Interviewer: The target is cold shock protein CspA from Staphylococcus aureus: MKQGTVKWFNAEKGFGFIEVEGENDVFVHFSAINQDGYKSLEEGQAVEFEVVEGDRGPQAANVVKL

The starting antibody Fv, numbered sequentially along each chain: VH: QVQLQESGPGLVKPSETLSLTCTVSGGSISGGISELGWIRQPPGKGLEWIGSILLLEFPKYNPSLKSRVTISVDTSKNQFSLKMNSMTAADTAVYYCARQDIRYIPSRKRLLPIDGDYWGQGTLVTVSS VL: QSALTQPPSVSGAPGQRVAISCTGSSANGIGGSSVHWYQQLPRTAPKLLIYGNSNRASGVPDRFSGSQSGTSASLVITGLQPEDEADYFCQSTDLSLLAEVFGTGTKVTVL

Backbone model:
């Protein structure tokens, strides 16, 4: 599990990036958010997540708001 | 320059499946952040979004069409496709493929600038017996 | 929500100002998400004109401007020119469905 801060999230397109100190930004799609109902993230939101390999490279999985 | 071209049958019988392919030239479909989509326009009427696929991996569909629509990608041919089952006369329209490129600019944290907007010329599909 | 509401047509003489409204609700994106505008010249594919409420796409003249307030958005064309005669569509995202919704379209006629 990694921790990071949501750098930005576009609710219209359903994706964004998570900033991890000293590492490259991590792509996040709304479907990776571990939340019932409406799934979205806010800039500055602290999160915990796993990194998995997607078709286009690494992306976040099992994202939990902290 | 990126160019899109639709290909497929212009005539489909009722109840049959429409298959259309969009061939992309002048740029890879797998580079950067892009959304690849299908939009249709009945003759003399407005635009209707059919669906799209984000980053080759995340499809979304018009809820009214979702049960009979599939969008797929073939990166080896630089193509993406529309399959629509159970065609009826109400599905007669010009079908467009489209691509929208999105650029992340670090200095503009909240803005997601549109870097490119590309459409095919459209192909008329008539559903008739 | 199936479509955003636009007037069917507007007209103006060369050099005049025309405005096109696009009305929806927060549920179908206006007020809750960005509004985009497309121009469709006769017998051609649509072309992105304005994105994110007010940003002009590359190559779009500054006589085109967009704005959004409440559940309504507007496209304004100043200095109307003959080549502006086209259909104009607004588009937004229904966030609950993650579905794109187009407006009903407006034909601009240059007199």
């Amino acid at each position: 599990m990694k921790q990071g801060t949501v750098k930005w999230f576009n609710a219209e397109k359903g994706f964004g990036f998570i900033e991890v100190e000293g590492e490259n930004d991590v792509f996040v799609h709304f479907s990776a958010i571990n939340q019932d109902g409406y799934k979205s993230l806010e800039e500055g939101q602290a999160v915990e997540f796993e990194v998995v390999e997607g078709d286009r490279g690494p992306q976040a999985a099992n994202v939990v708001k902290l | 320059q990126v160019q899109l071209q639709e290909s497929g049958p212009g005539l489909v019988k009722p109840s049959e499946t429409l298959s259309l392919t969009c061939t992309v030239s002048g740029g890879s479909i797998s580079g950067g952040i892009s959304e690849l989509g299908w939009i249709r326009q009945p003759p003399g009427k407005g635009l209707e979004w059919i669906g799209s696929i984000l980053l080759l991996e995340f499809p979304k569909y018009n809820p009214s069409l979702k049960s009979r629509v599939t969008i797929s990608v073939d990166t080896s041919k630089n193509q993406f496709s529309l399959k629509m089952n159970s065609m009826t006369a109400a599905d007669t329209a010009v079908y467009y493929c489209a691509r929208q490129d999105i650029r992340y600019i670090p200095s503009r944290k909240r803005l997601l600038p549109i870097d490119g907007d590309y459409w095919g010329q459209g192909t008329l599909v008539t559903v008739s017996s | 929500q199936s479509a955003l509401t636009q007037p069917p047509s507007v007209s103006g003489a060369p050099g005049q100002r025309v405005a096109i409204s696009c009305t929806g609700s927060s549920a179908n994106g206006i007020g809750g998400s960005s509004v985009h505008w497309y121009q469709q010249l006769p017998r051609t594919a649509p072309k992105l004109l304005i994105y994110g409420n007010s940003n002009r796409a590359s190559g779009v003249p500054d006589r085109f401007s967009g704005s959004q307030s409440g559940t309504s958005a507007s496209l304004v064309i100043t200095g109307l020119q003959p080549e502006d005669e086209a259909d104009y569509f607004c588009q937004s995202t229904d966030l609950s469905l993650l579905a794109e919704v187009f407006g009903t379209g407006t034909k601009v006629t240059v007199l």

Designer: All structures and binding effects here are predictions, not measurements.

Interviewer: I'm curious whether VH L55N leaves the target bound more firmly than the starting sequence does.

Designer: Yes, more firmly, by prediction. In CDR-H2, leucine rests against target F27 and R56. Asparagine keeps both contacts and adds a hydrogen bond to R56, while VH L56 also settles against that arginine. A polar amide probably suits this charged neighbor better. This candidate becomes the parent sequence.

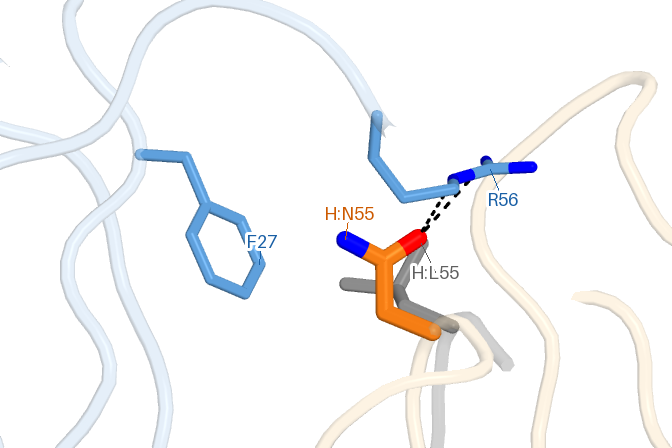
VH L55N beside target F27 and R56, with the old side chain gray, the new one orange and target residues blue. Dashes in these pictures mark polar contacts in a single prediction; a bond that most other predictions lack is treated as absent in the text.

Interviewer: Would VL S33N be considered an affinity-maturing replacement?

Designer: No, predicted affinity stays about flat. Serine and asparagine both lie against target E12 from CDR-L1, and the amide finds no new bond. Serine stays.

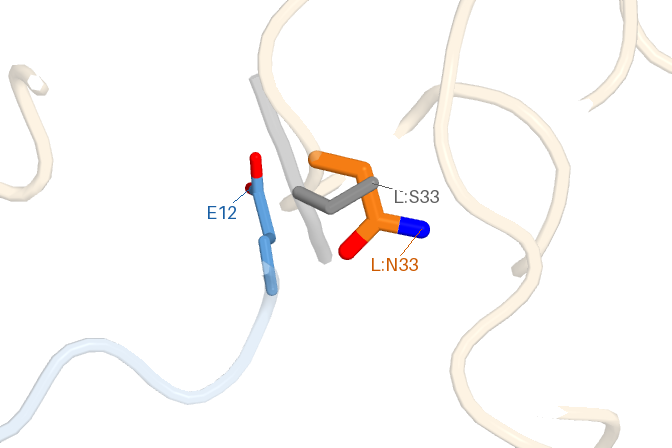
VL S33N beside target E12.

Interviewer: Is binding gained or reduced with VH F58L?

Designer: Greatly reduced, in the prediction. This CDR-H2 phenylalanine meets target F27 and H29, and with leucine no reliable bound arrangement emerges. Those two rings may need a broad aromatic partner, so phenylalanine remains.

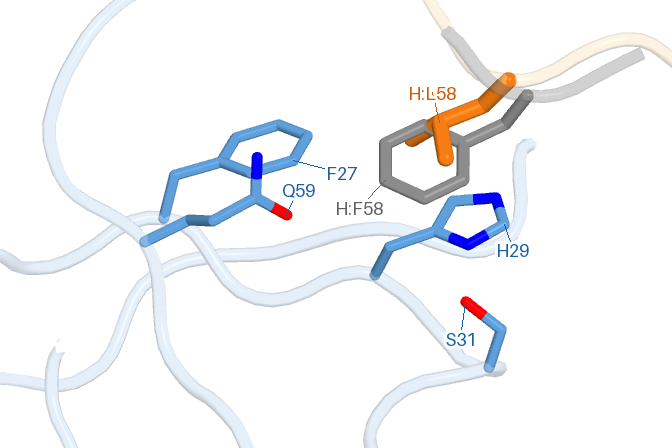
VH F58L with target F27, H29, S31 and Q59.

Interviewer: Does VH S30T hold the target more firmly than the parent sequence?

Designer: No, about as firmly in the model. This CDR-H1 position hydrogen-bonds to target R56 through its backbone, which threonine does equally well. The parent sequence is unchanged.

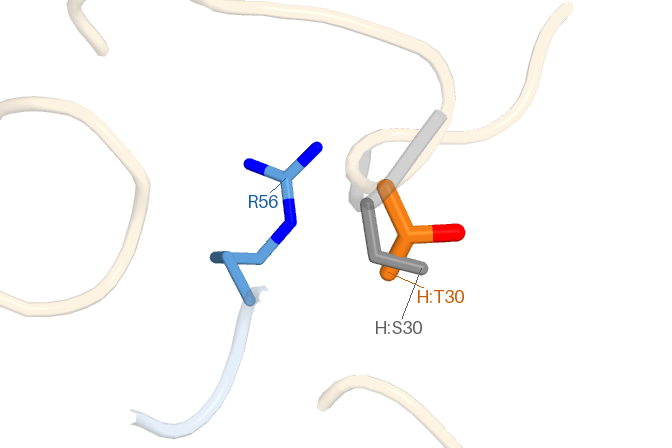
VH S30T beside target R56.

Interviewer: Would VH I102K/VL E100Y mature affinity?

Designer: No, predicted affinity erodes sharply, and the complex cannot be placed with confidence. VH I102, in CDR-H3, sits against target K13 and F15, whereas VL E100, in CDR-L3, only grazes target E12. Putting lysine beside another lysine and an aromatic ring is a plausible cause, but the tyrosine could contribute. Neither is kept.

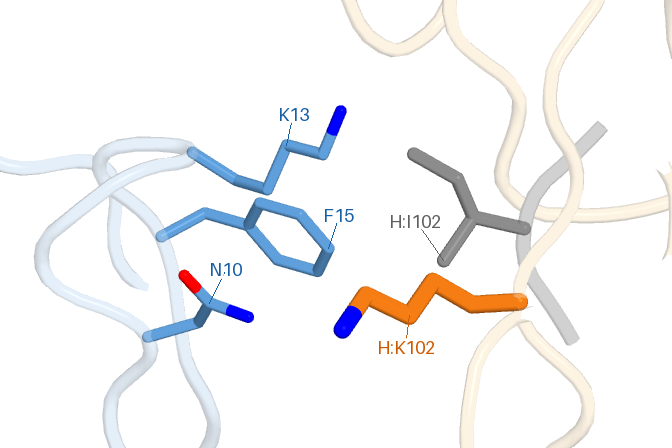
VH I102K with target N10, K13 and F15.

Interviewer: Is binding gained or reduced with VL S33V?

Designer: Neither; computed binding is essentially unchanged. Valine only brushes target E12, and VL L95 leaves target A11, while the VH P106 backbone gains a hydrogen bond to target K7. These shifts may offset one another. Serine stays again.

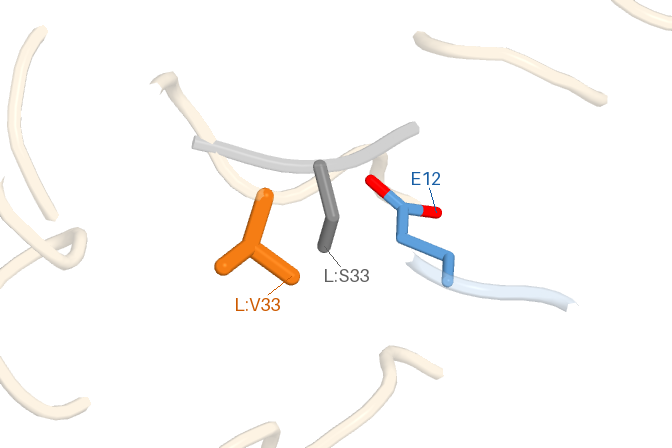
VL S33V beside target E12.

Interviewer: What about VH G32L: is the target held more firmly?

Designer: No, the predicted hold is much the same. The CDR-H1 glycine's backbone hydrogen bond to target R56 gives way to a glancing leucine contact. The contacts don't explain why that costs so little. Glycine is retained.

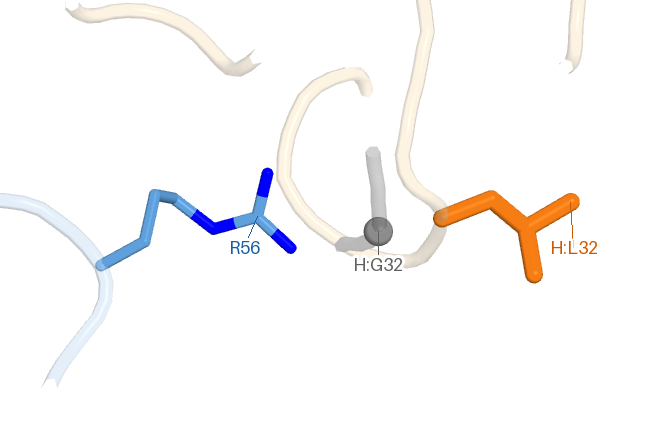
VH G32L beside target R56.

Interviewer: Would VH E57H/VL S33G count as affinity-maturing?

Designer: No, it erodes predicted affinity. The CDR-H2 glutamate hydrogen-bonds to target Q59; histidine loses that bond and scarcely reaches target D55 and R56. Glycine also loosens the contact with target E12. Since VL position 33 tolerates asparagine and valine, I suspect the histidine, though neither replacement is isolated. Both are dropped.

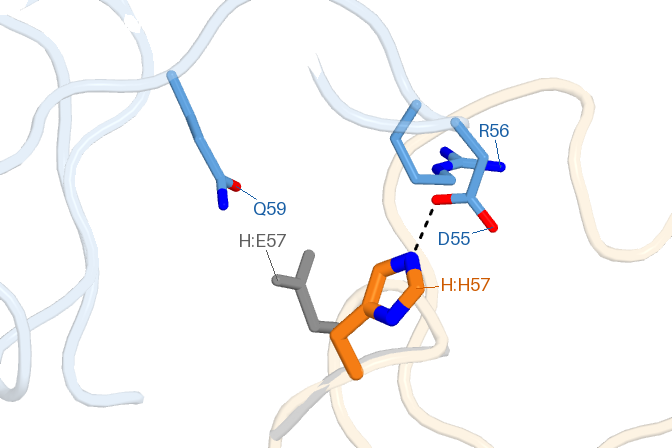
VH E57H with target D55, R56 and Q59.

Interviewer: Is binding gained or reduced with VH I102L/R108I?

Designer: Gained, according to the prediction. Within CDR-H3, leucine preserves the contacts with target K13 and F15, and position 108 has no lasting target contact before or after. VH L111 picks up target N10 and K13, while VH Y104 gives up target F17 and a hydrogen bond to D25. The loop may be settling differently, but neither replacement can take sole credit. Both enter the parent sequence.

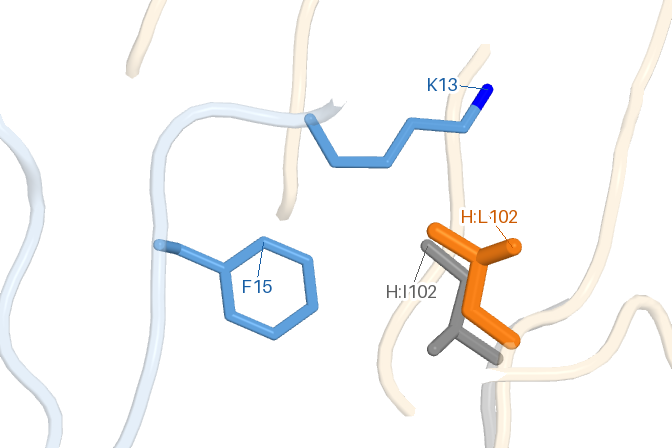
VH I102L beside target K13 and F15.

Interviewer: Does VL L98N leave the target more firmly bound?

Designer: No, modelled binding is about equal. Either side chain leans on target F30 from CDR-L3, suggesting this contact doesn't require a hydrophobic residue. The candidate is not adopted.

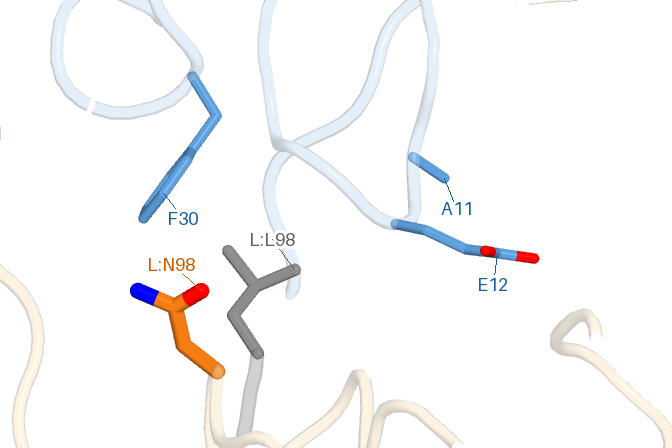
VL L98N with target A11, E12 and F30.

Interviewer: Would VH P106E/VL L98N be considered affinity-maturing?

Designer: Yes, it matures predicted affinity. The CDR-H3 proline has no persistent target contact, but glutamate forms a salt bridge with target K7. Asparagine still meets target F30, and VL L95 gains target Y38. Because VL L98N alone makes little difference, the new charge pair is the likely source. Both replacements carry forward.

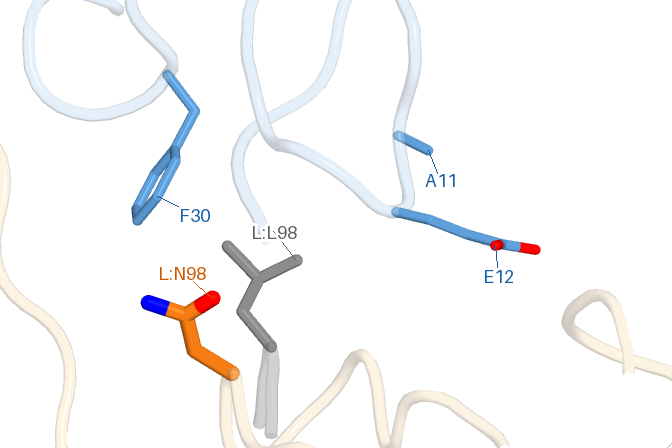
VL L98N with target A11, E12 and F30.

Interviewer: Is binding gained or reduced with VH E57K/VL L95K?

Designer: Heavily reduced, as computed. Despite the like charge nearby, VH E57 hydrogen-bonds to the backbone of target D55, as well as to Q59. Lysine merely touches Q59. In CDR-L3, the other lysine stays against target E12 but trades Y38 for A11. Neither forms a salt bridge, so the lost contacts seem to go uncompensated. The parent sequence stands.

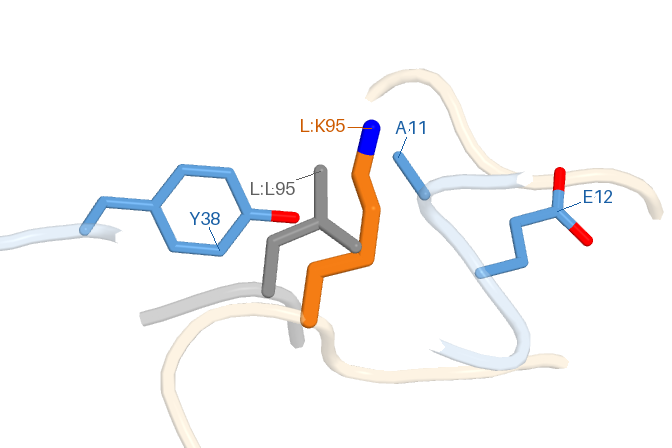
VL L95K with target A11, E12 and Y38.

Interviewer: Is the target held more firmly with VH E35Q/VL L95Y?

Designer: No, less firmly, by prediction. Glutamine reduces the CDR-H1 salt bridge with target K13 to a hydrogen bond. Tyrosine keeps target E12 and Y38 and adds A11, but VL S33 loses its contact with E12, VL S34 a hydrogen bond to it, and VL N98 its contact with target F30. The missing charge, the bulkier ring or both could be responsible. Neither stays.

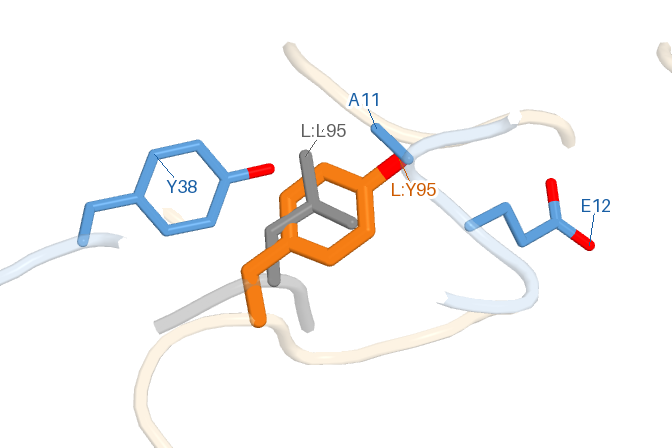
VL L95Y with target A11, E12 and Y38.

Interviewer: Would VH L56R/Y104Q mature affinity?

Designer: No, predicted affinity falls steeply. In CDR-H2, arginine keeps leucine's contact with target R56 and bonds to the D55 backbone, but brings two positive charges together. In CDR-H3, glutamine meets target F17 where tyrosine met W8. Although VH L112 gains target W8, N10 and K13, the backbone bonds from VH S30 and G32 to target R56 disappear, as does the salt bridge from VH K109 to target E43. Either replacement might drive this disruption, and both are discarded.

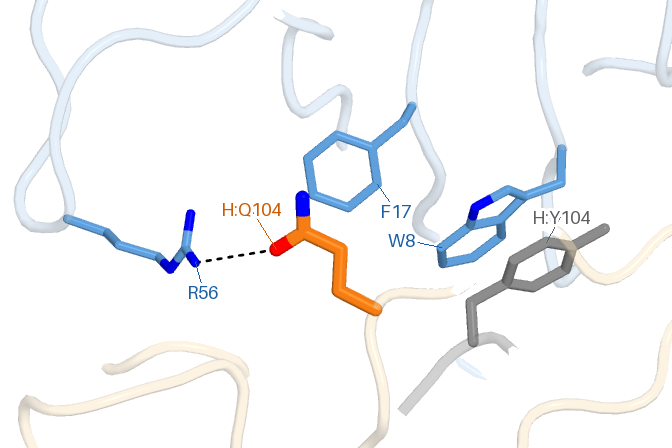
VH Y104Q with target W8, F17 and R56.

Interviewer: Is binding gained or reduced with VH Y104S/VL N98Q?

Designer: Reduced, in the model. Serine still touches target W8 and adds F17; glutamine keeps target F30 and bonds to the A11 backbone. VH L112 gains target K13 and VL L95 gains A11, but VH L111 withdraws from target W8, N10 and K13. The tyrosine ring may help seat CDR-H3, though this pair cannot establish that. The parent sequence is kept.

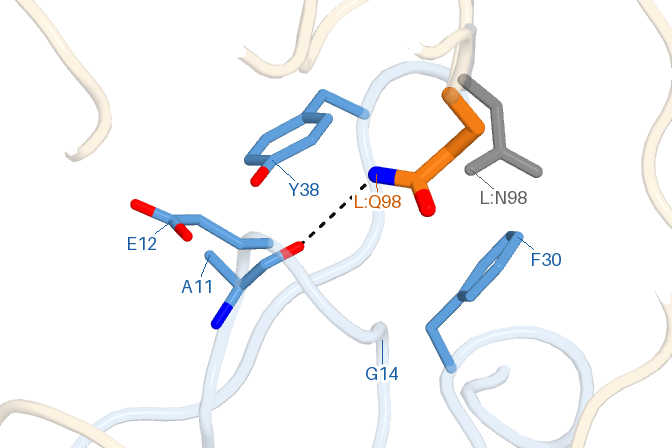
VL N98Q with target A11, E12, G14, F30 and Y38.

Interviewer: I'm curious whether VH I33L/K109R binds the target more firmly than the parent sequence.

Designer: No, far less firmly, the prediction says. In CDR-H1, leucine meets target F15, F17 and F27 just as isoleucine does, and in CDR-H3, arginine preserves the salt bridge with target E43. The contacts don't account for the drop; side-chain shape may matter at either position. Neither is adopted.

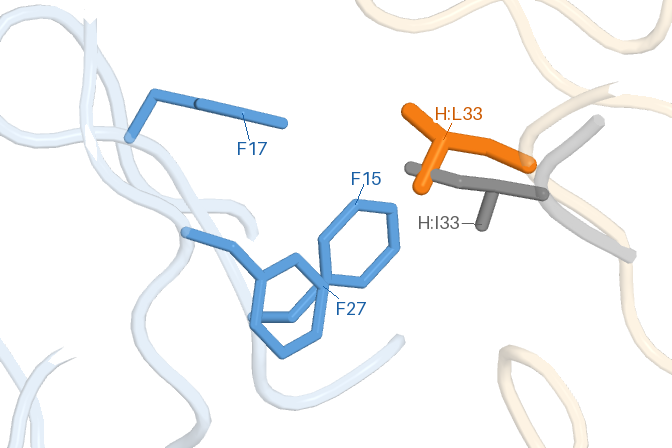
VH I33L with target F15, F17 and F27.

Interviewer: Which candidate is best overall?

Designer: The one carrying VH L55N/I102L/P106E/R108I and VL L98N. It has a confidently modelled interface and is predicted to bind far better than the start: VH: QVQLQESGPGLVKPSETLSLTCTVSGGSISGGISELGWIRQPPGKGLEWIGSILNLEFPKYNPSLKSRVTISVDTSKNQFSLKMNSMTAADTAVYYCARQDLRYIESIKRLLPIDGDYWGQGTLVTVSS VL: QSALTQPPSVSGAPGQRVAISCTGSSANGIGGSSVHWYQQLPRTAPKLLIYGNSNRASGVPDRFSGSQSGTSASLVITGLQPEDEADYFCQSTDLSLNAEVFGTGTKVTVL

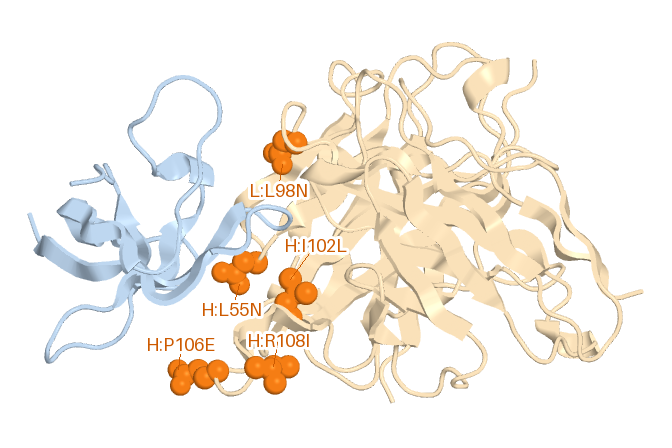
The final complex, with the target pale blue, the binder pale orange and side chains that differ from the start as orange spheres.

Interviewer: What does this target want from a binder?

Designer: The predictions favor hydrophobic cover for its exposed rings: VH I33 on target F15, F17 and F27, VH L54, L102 and L111 on F15, an aromatic VH F58 against F27 and H29, and probably VH Y104 on W8.

Around that patch, they favor complementary charges, pairing VH E35, E106 and K109 with target K13, K7 and E43, respectively. Hydrogen bonds complete the rim: VH N55 to target R56, VH E57 to target Q59 and the D55 backbone, and VL S34 and H36 to target E12. VH positions 30 and 32 and VL positions 33 and 98 tolerate some variation.

The clearest thing to avoid is losing the ring at VH 58. Evidence from paired replacements also argues against positive charges at VH 56, 57 and 102, neutralizing VH E35, shrinking VH Y104 and replacing VL L95 with lysine or tyrosine. Even conservative replacements that preserve the contacts can weaken predicted binding.